Side-chain swaps in a minibinder for a CDGSH-type zinc finger

The target is a CDGSH-type zinc finger from Mobiluncus.

Target sequence: MDFAGTETANHQPYTERIDIVEGPQLRMGDDGRCAYARFCHGPAGDAWTQVATAQTPAEVAAATKVIDECPADRLTRLDPQGAVQEPDLEPLVVVAQDPQNECSAGIYVQGGIPLTDANGETYPVQNRYVLCRCADTKNTPFCDASHVNIGFDDGHING

Starting minibinder: MSYILRINLPSGETLTLESEKPIKVLRRAKIKVKYLDGSETERLFDSDDPFEITGSAELIIYR

This is the structural model for those sequences.
């Protein structure tokens, strides 16, 4: 995985690749960096459908919840000017398991914690992100769902 | 006050998190926390309750 010269290609901004979902009350960005956590689905449907159709305050609240719970910050809320709106989360690191998928998962980080690599270079600030612990990601150091494909198992999937 | 958490990934990469607040860790995997004062905690947590890292520390996550 690690290359001579310590490659840090993941310091590149991905904001130019954000797909936008427009709805009557909400606007959502989707940059495609999925950690396969599946928090984007709720009782009222998936995030894309909810954003596209939410009208009432209750529908807006439900859509907001599924967007804000994306652990990879793949899904973000946008204001009318295109600025990202993030929840104010307490610092938390989760070493995750996914027994429903019969695999171990990555490391979820929330709270807007600045992330710096071994060379002292800081990644763009993200409200939430998922770090790879399966060692097979193609987007080092971030999870790209490779853990599902390889059946990553740290011996503790069920506790 | 800043809390610095150094995370050693199984890939061999070391990453640094810097927070103005204590960082809580929730996990169902064996981890070791090494504080700068030399104290250590090695735990397998089998509950959903967060473990709070109360100082600057190194977090070692086992494969």
């Amino acid at each position: 995985m690690d290359f001579a010269g310590t490659e840090t290609a993941n310091h590149q901004p991905y904001t130019e690749r954000i797909d936008i979902v427009e709805g009557p009350q909400l606007r959502m960005g989707d940059d495609g960096r999925c950690a396969y956590a599946r928090f984007c689905h709720g009782p009222a449907g998936d995030a894309w459908t909810q954003v596209a159709t939410a009208q009432t305050p209750a529908e807006v609240a439900a859509a907001t919840k599924v967007i804000d719970e994306c652990p990879a910050d793949r899904l973000t809320r946008l204001d009318p000017q295109g600025a990202v709106q993030e929840p104010d989360l307490e610092p938390l690191v989760v070493v995750a398991q996914d027994p429903q998928n019969e695999c171990s998962a990555g490391i979820y980080v929330q709270g807007g914690i600045p992330l710096t690599d071994a060379n002292g270079e800081t990644y763009p600030v993200q409200n939430r992100y998922v770090l790879c612990r399966c060692a097979d990601t193609k987007n080092t150091p971030f999870c790209d769902a490779s853990h599902v494909n390889i059946g990553f198992d740290d011996g503790h999937i069920n506790g | 006050m800043s809390y610095i958490l150094r995370i050693n990934l199984p890939s061999g990469e070391t990453l640094t998190l810097e927070s103005e607040k204590p960082i809580k860790v929730l996990r169902r995997a064996k981890i070791k926390v090494k504080y700068l004062d030399g104290s250590e905690t090695e735990r397998l947590f089998d509950s959903d309750d967060p473990f709070e890292i109360t100082g600057s520390a190194e977090l070692i996550i086992y494969r």

Every structure and every effect on binding described here comes from a computer prediction, and none has been measured.

The first design makes two swaps in the starting binder, Thr16→Ile and Tyr62→Phe. Thr16, in the binder's second strand, shares a backbone hydrogen bond with target Thr116, while the loop residue Tyr62 only grazes target Arg133. The pair is predicted to be neutral, so the starting binder remains the reference, the best design so far and the one on which new swaps are made. Ile16 keeps the hydrogen bond, which needs no particular side chain, and Phe62 makes no lasting contact. Neither lost hydroxyl group seems to matter much.

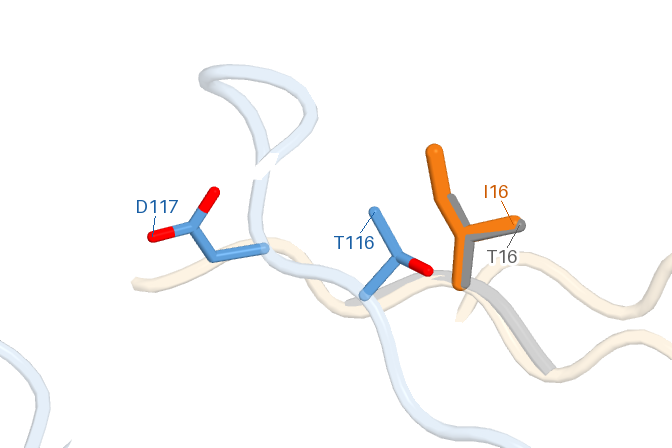
Thr16→Ile beside target Thr116 and Asp117, with the old side chain in gray, the new one in orange and target residues in blue. In every panel, a dashed line is a polar contact in that particular model; the discussion ignores those that don't recur across predictions.

The next design combines Leu17→Tyr and Ile23→Val. Leu17, in the second strand, rests against target Val109, Ile113 and Leu115, and Ile23 meets the same Ile113 from the third strand. The calculation disfavors this design and cannot place it reliably on the target. A large ring with a polar tip may fit this aliphatic patch poorly, or valine may leave a gap, but the two effects cannot be separated.

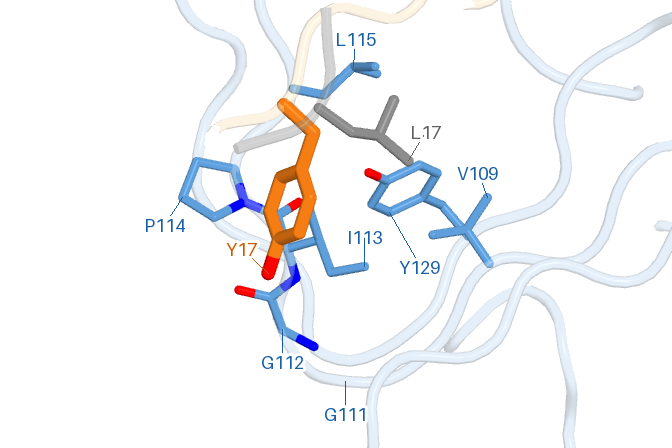
Leu17→Tyr, with the variant laid onto the reference pose, near target Val109, Ile113, Leu115 and Tyr129.

Leu15→Glu changes a second-strand residue that lies among target Leu115, Asp117, Leu131 and Pro141. The swap is predicted to be deleterious, and no dependable binding arrangement emerges. The likely reason is that glutamate brings a charge into a mostly hydrophobic site, where the nearby target Asp117 would also repel it.

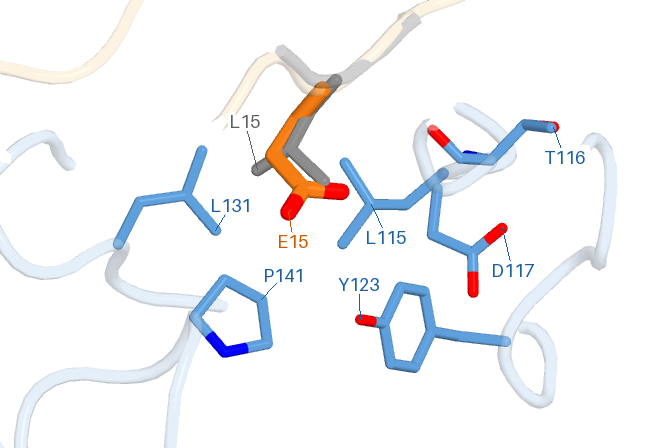
Leu15→Glu among target Leu115, Asp117, Tyr123, Leu131 and Pro141.

Another design on this strand pairs Leu17→Val with Ser19→Lys. Leu17 covers the patch around target Ile113, whereas Ser19 just brushes target Pro91 and Ile113. The pair is predicted to be harmful, and the binder's position becomes uncertain. Valine may be too short to fill leucine's place, though a long, charged lysine beside nonpolar residues could also be responsible.

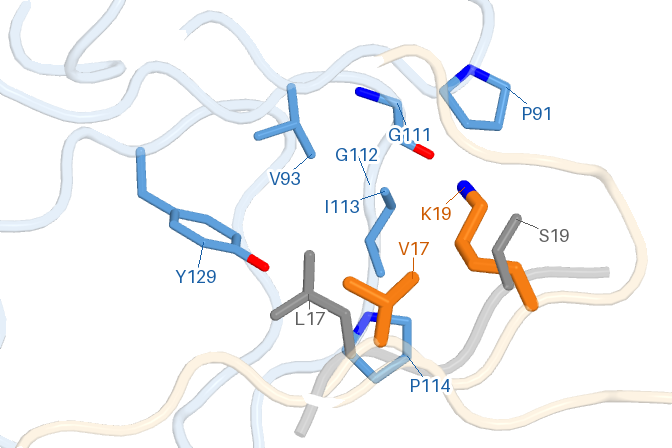
Leu17→Val and Ser19→Lys, with the variant laid onto the reference pose, near target Pro91, Val93, Ile113 and Pro114.

Arg28→Lys and Arg63→Phe alter two of the binder's loop residues. Arg28 has only glancing contact with target Val95, Gln97 and His156, and Arg63, at the end of the chain, skims target Arg133, Cys134, Ala135 and Asp154. The design is predicted to be beneficial and becomes the reference, carrying both swaps forward.

Lys28 lies against target Val95 and Ala96, pairs its backbone with that of Val95, and makes a backbone hydrogen bond to Gln97. Phe63 settles against target Phe152 and Asp154. Lysine may let the pairing of the binder's third strand extend further, while phenylalanine offers a nonpolar ring to an aromatic neighbor. Either swap, or both, could account for the gain.

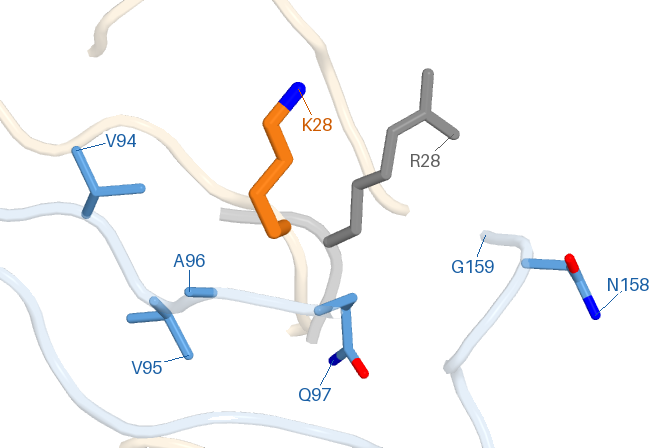
Arg28→Lys beside target Val94, Val95, Ala96 and Gln97.

Lys21→Glu reverses a charge in the loop between the binder's second and third strands, where Lys21 forms a salt bridge with target Glu90 and leans on target Pro91. The swap is disfavored by the calculation. Glu21 still touches Pro91, but its salt bridge is gone, and binder Phe63 loses target Asp154. Binder Lys24 pairs with Glu90 instead, which apparently does not make up for placing two acidic side chains near each other.

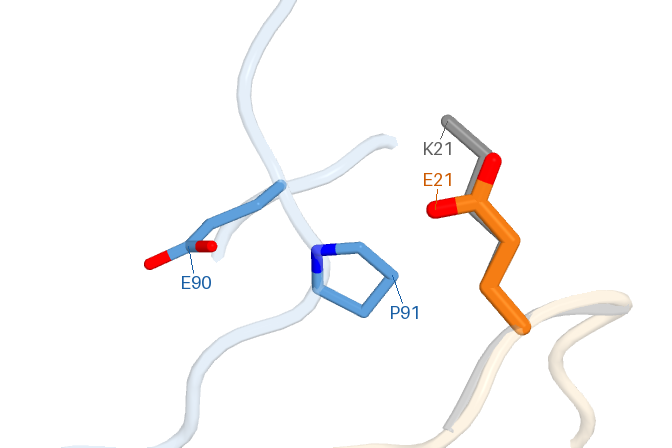
Lys21→Glu beside target Glu90 and Pro91.

Glu52→Leu changes a residue in the binder's sixth strand that has no consistent contact with the target. It is predicted to be deleterious. Leucine does not engage the target either, and although binder Phe63 again loses target Asp154, the contacts do not really explain the result.

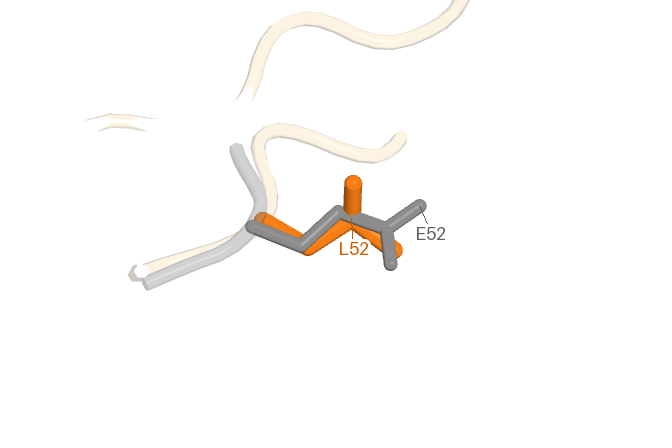
Glu52→Leu, with no target residue close enough to be drawn.

The next design carries Lys24→Met and Lys28→Trp. Lys24, in the third strand, pairs its backbone with target Pro91 and Val93, and Lys28 holds the target stretch from Val95 to Gln97. The combination is predicted to be harmful. Met24 preserves the backbone pairing, but Trp28 merely rests on Gln97, without the hydrogen bonds that lysine had. Binder Phe63 also comes away from target Phe152 and Asp154. This suggests that the bulky tryptophan displaces the loop, although a cost from methionine cannot be excluded.

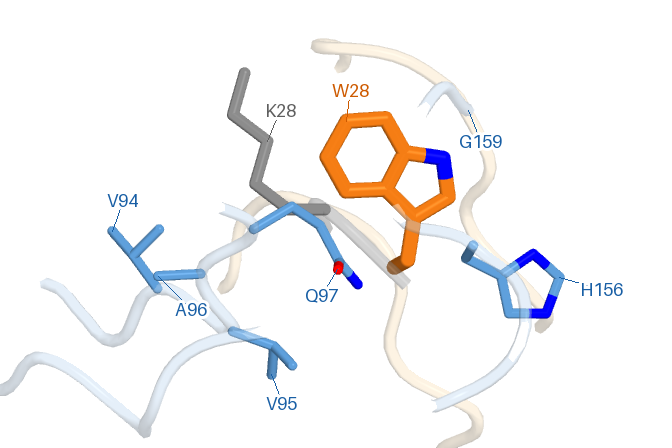
Lys28→Trp near target Val95, Ala96, Gln97 and His156.

Ala29→Tyr sits one step along the same loop, where alanine lightly touches target Val95, Gln97 and Asp154. The calculation strongly disfavors it and finds no trustworthy placement for the binder. With those target residues already close to a methyl group, there is probably too little room for a tyrosine ring.

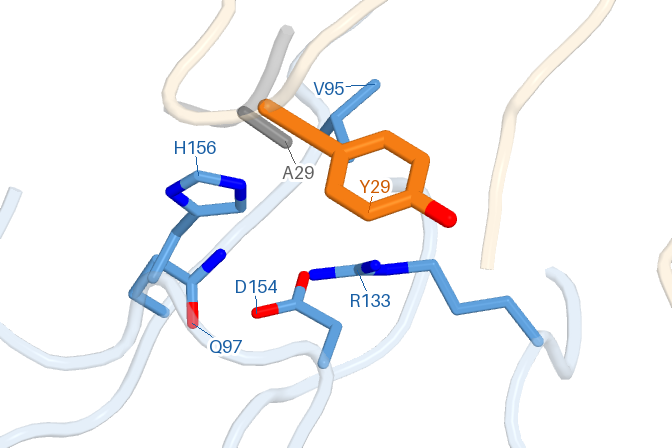
Ala29→Tyr among target Val95, Gln97, Arg133, Asp154 and His156.

Pro22→Asp changes the loop residue just before the binder's third strand, which has only marginal contact with target Pro91. The swap is predicted to be deleterious and leaves the complex poorly defined. Since there is little direct contact to lose, proline may matter by holding the loop in shape. The added negative charge could also be unwelcome next to the salt bridge made by binder Lys21.

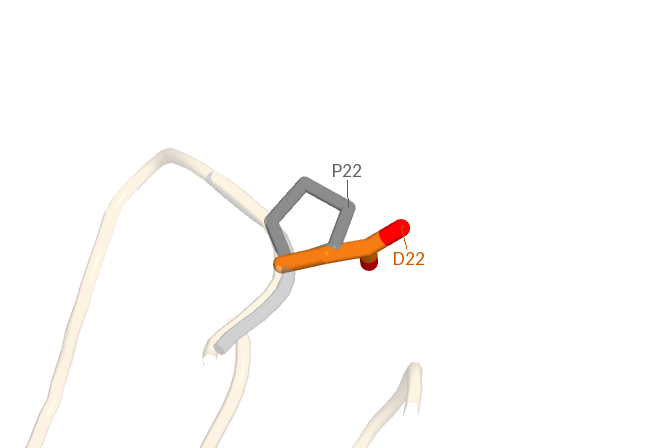
Pro22→Asp, with no target residue near enough to appear.

Asp46→Asn removes a charge from a binder loop residue that just reaches target Gly159. It is predicted to be harmless, with no real gain, and is not carried forward. Asn46 sits more closely against Gly159, but a contact with the glycine at the very end of the target chain seems to be worth little.

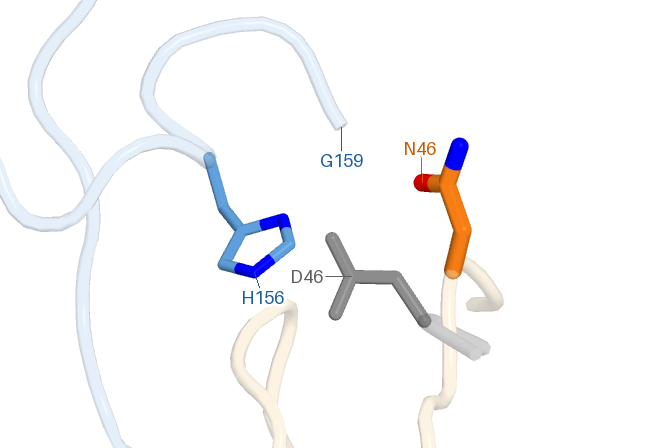
Asp46→Asn near target His156 and Gly159.

Phe45→Pro changes the neighboring loop residue, whose ring makes no sustained contact with the target. The swap is predicted to be highly beneficial, and this design becomes the reference. Pro45 rests against target His156, and contacts shift elsewhere too. Binder Ile23 gains target Pro91, and binder Ile61 trades target Val95 for Arg133. Binder Lys28 stops leaning on Val95 while keeping its hydrogen bond there, and binder Phe63 leaves target Asp154. Proline restricts the backbone, so it may set the loop in a shape that seats the whole binder better.

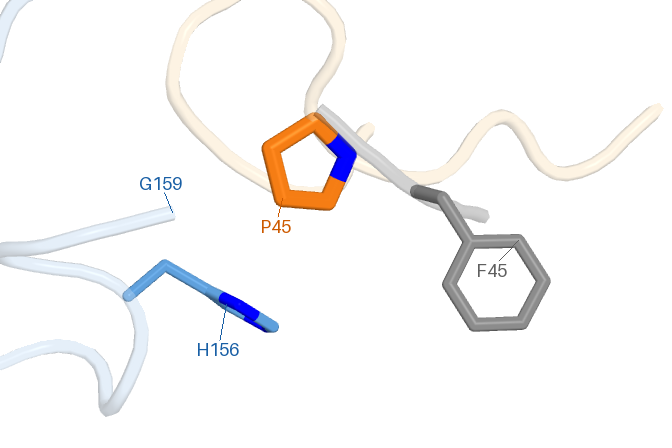
Phe45→Pro, with the old binder laid onto the new pose, near target His156 and Gly159.

Leu15→Tyr returns to the second-strand leucine surrounded by target Leu115, Asp117, Leu131 and Pro141. The design is disfavored by the calculation. Tyr15 keeps the other neighbors but loses Leu131. Along the same strand, binder Thr14 loses its backbone hydrogen bond with target Ala118, and binder Leu17 parts from target Leu115. New contacts at binder Ile23, Ile61 and Phe63 do not compensate. The site seems to want leucine's shape as well as its nonpolar character, and the larger ring may lift the strand.

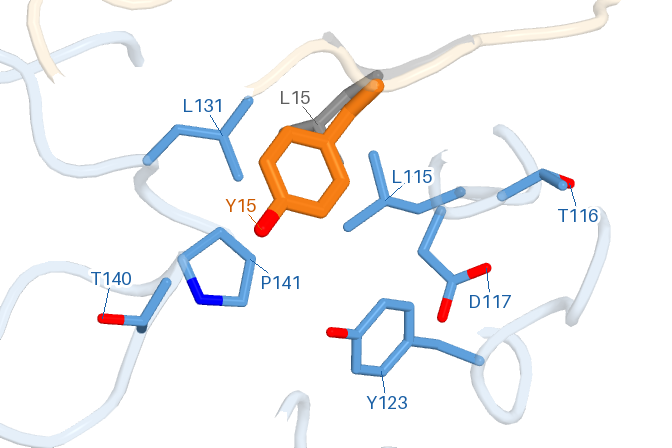
Leu15→Tyr among target Leu115, Asp117, Tyr123, Leu131 and Pro141.

Ser11→Ala and Pro45→Ala change separate binder loops. Ser11 is in faint contact with target Ala135, and Pro45 lies on target His156. The pair is predicted to be very harmful. Ala11 makes fuller contact with Ala135, and Ala45 still meets His156, yet binder Ile23 loses target Pro91 and binder Ile61 moves from target Arg133 back to Val95. This partly undoes the shifts that came with Pro45, suggesting that its rigidity matters more than simply touching His156. The swap at position 11 may share the blame.

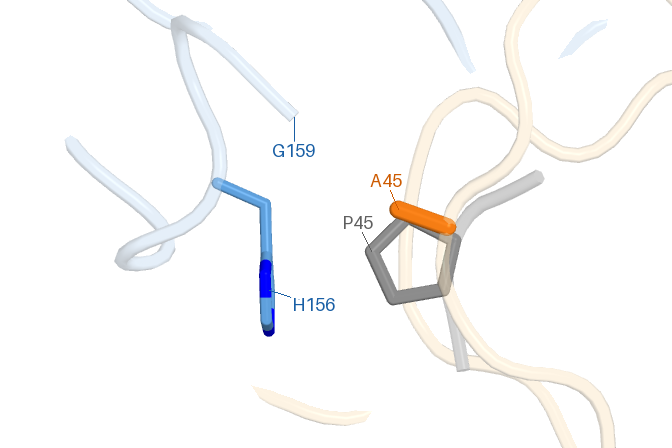
Pro45→Ala near target His156 and Gly159.

Leu17→Pro replaces the second-strand side chain that covers target Val109, Ile113 and Leu115. It is predicted to be strongly deleterious. Pro17 retains only Ile113, and the disturbance spreads: binder Leu15 loses target Leu115, binder Thr14 loses its hydrogen bond with target Ala118, and binder Pro10 leaves target Arg133. Binder Leu9 and Glu13 find new contacts without rescuing the design. Proline has less reach than leucine and no backbone NH, so it probably both uncovers the patch and distorts the strand.

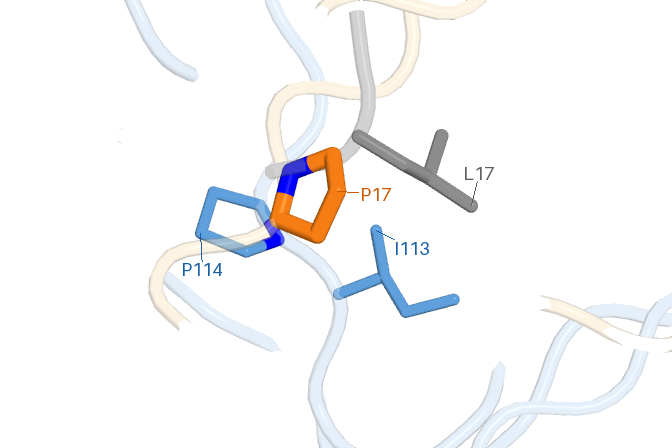
Leu17→Pro, with the old binder laid onto the new pose, beside target Ile113 and Pro114.

Ile23→Val and Lys24→Ile change adjacent residues in the third strand. Ile23 fits against target Pro91 and Ile113, while Lys24 makes backbone hydrogen bonds with target Pro91 and Val93. The calculation heavily disfavors the pair. Val23 touches Val93 in place of its former partners, and Ile24 gains target Leu92 but loses the bond to Pro91. Among other shifts, binder Lys28 leaves target Ala96 and binder Ile61 leaves target Arg133. The strand appears to sit differently, perhaps because valine cannot span the same gap, though neither swap is tested alone.

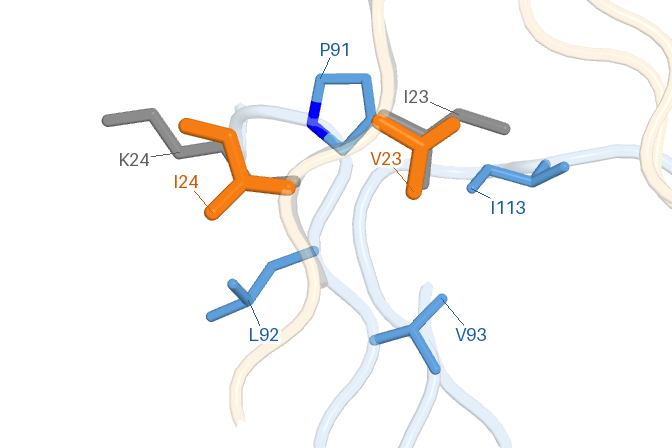
Lys24→Ile and Ile23→Val beside target Pro91, Leu92, Val93 and Ile113.

The best design overall carries Arg28→Lys, Phe45→Pro and Arg63→Phe. The calculation favors it over the starting binder by a wide margin and models its interface with confidence.

Final sequence: MSYILRINLPSGETLTLESEKPIKVLRKAKIKVKYLDGSETERLPDSDDPFEITGSAELIIYF

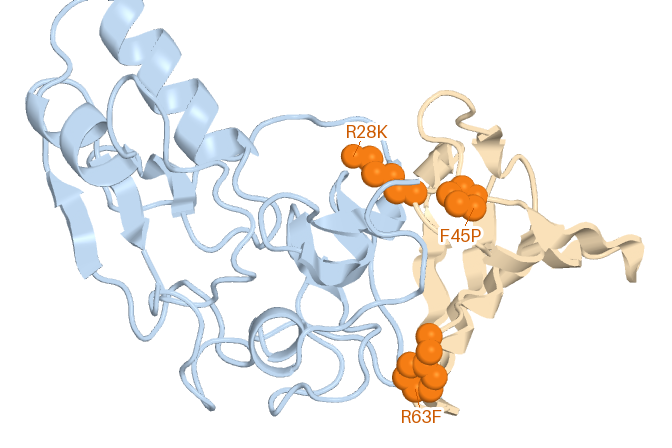
The final complex, with the target in pale blue, the binder in pale orange and the side chains that differ from the start as orange spheres.

On this target, the predictions favor a binder that pairs its backbone with two stretches of the chain. Binder Thr14, Thr16 and Glu18 run along target Pro114 to Ala118, while binder Lys24, Leu26 and Lys28 run along target Pro91 to Val95. Position 16, which bonds through its backbone, tolerates threonine or isoleucine. The side chains facing the target's hydrophobic surface are best kept aliphatic and medium-sized, with leucine at 15 and 17 and isoleucine at 23. Around this core, the favored binder has a positive charge at 21 for target Glu90, a small residue at 29, and prolines in the loops at 22 and 45. Lysine at 28 and phenylalanine at 63 are favored as a pair.

The predictions argue against acidic residues at binder positions 15, 21 and 22, tyrosine at 15 or 29, proline within the strand at 17 and, for unclear reasons, leucine at 52. With less certainty, because those swaps come in pairs, they also argue against large rings at 17 or 28, shortening 17 or 23 to valine, and giving up the proline at 45.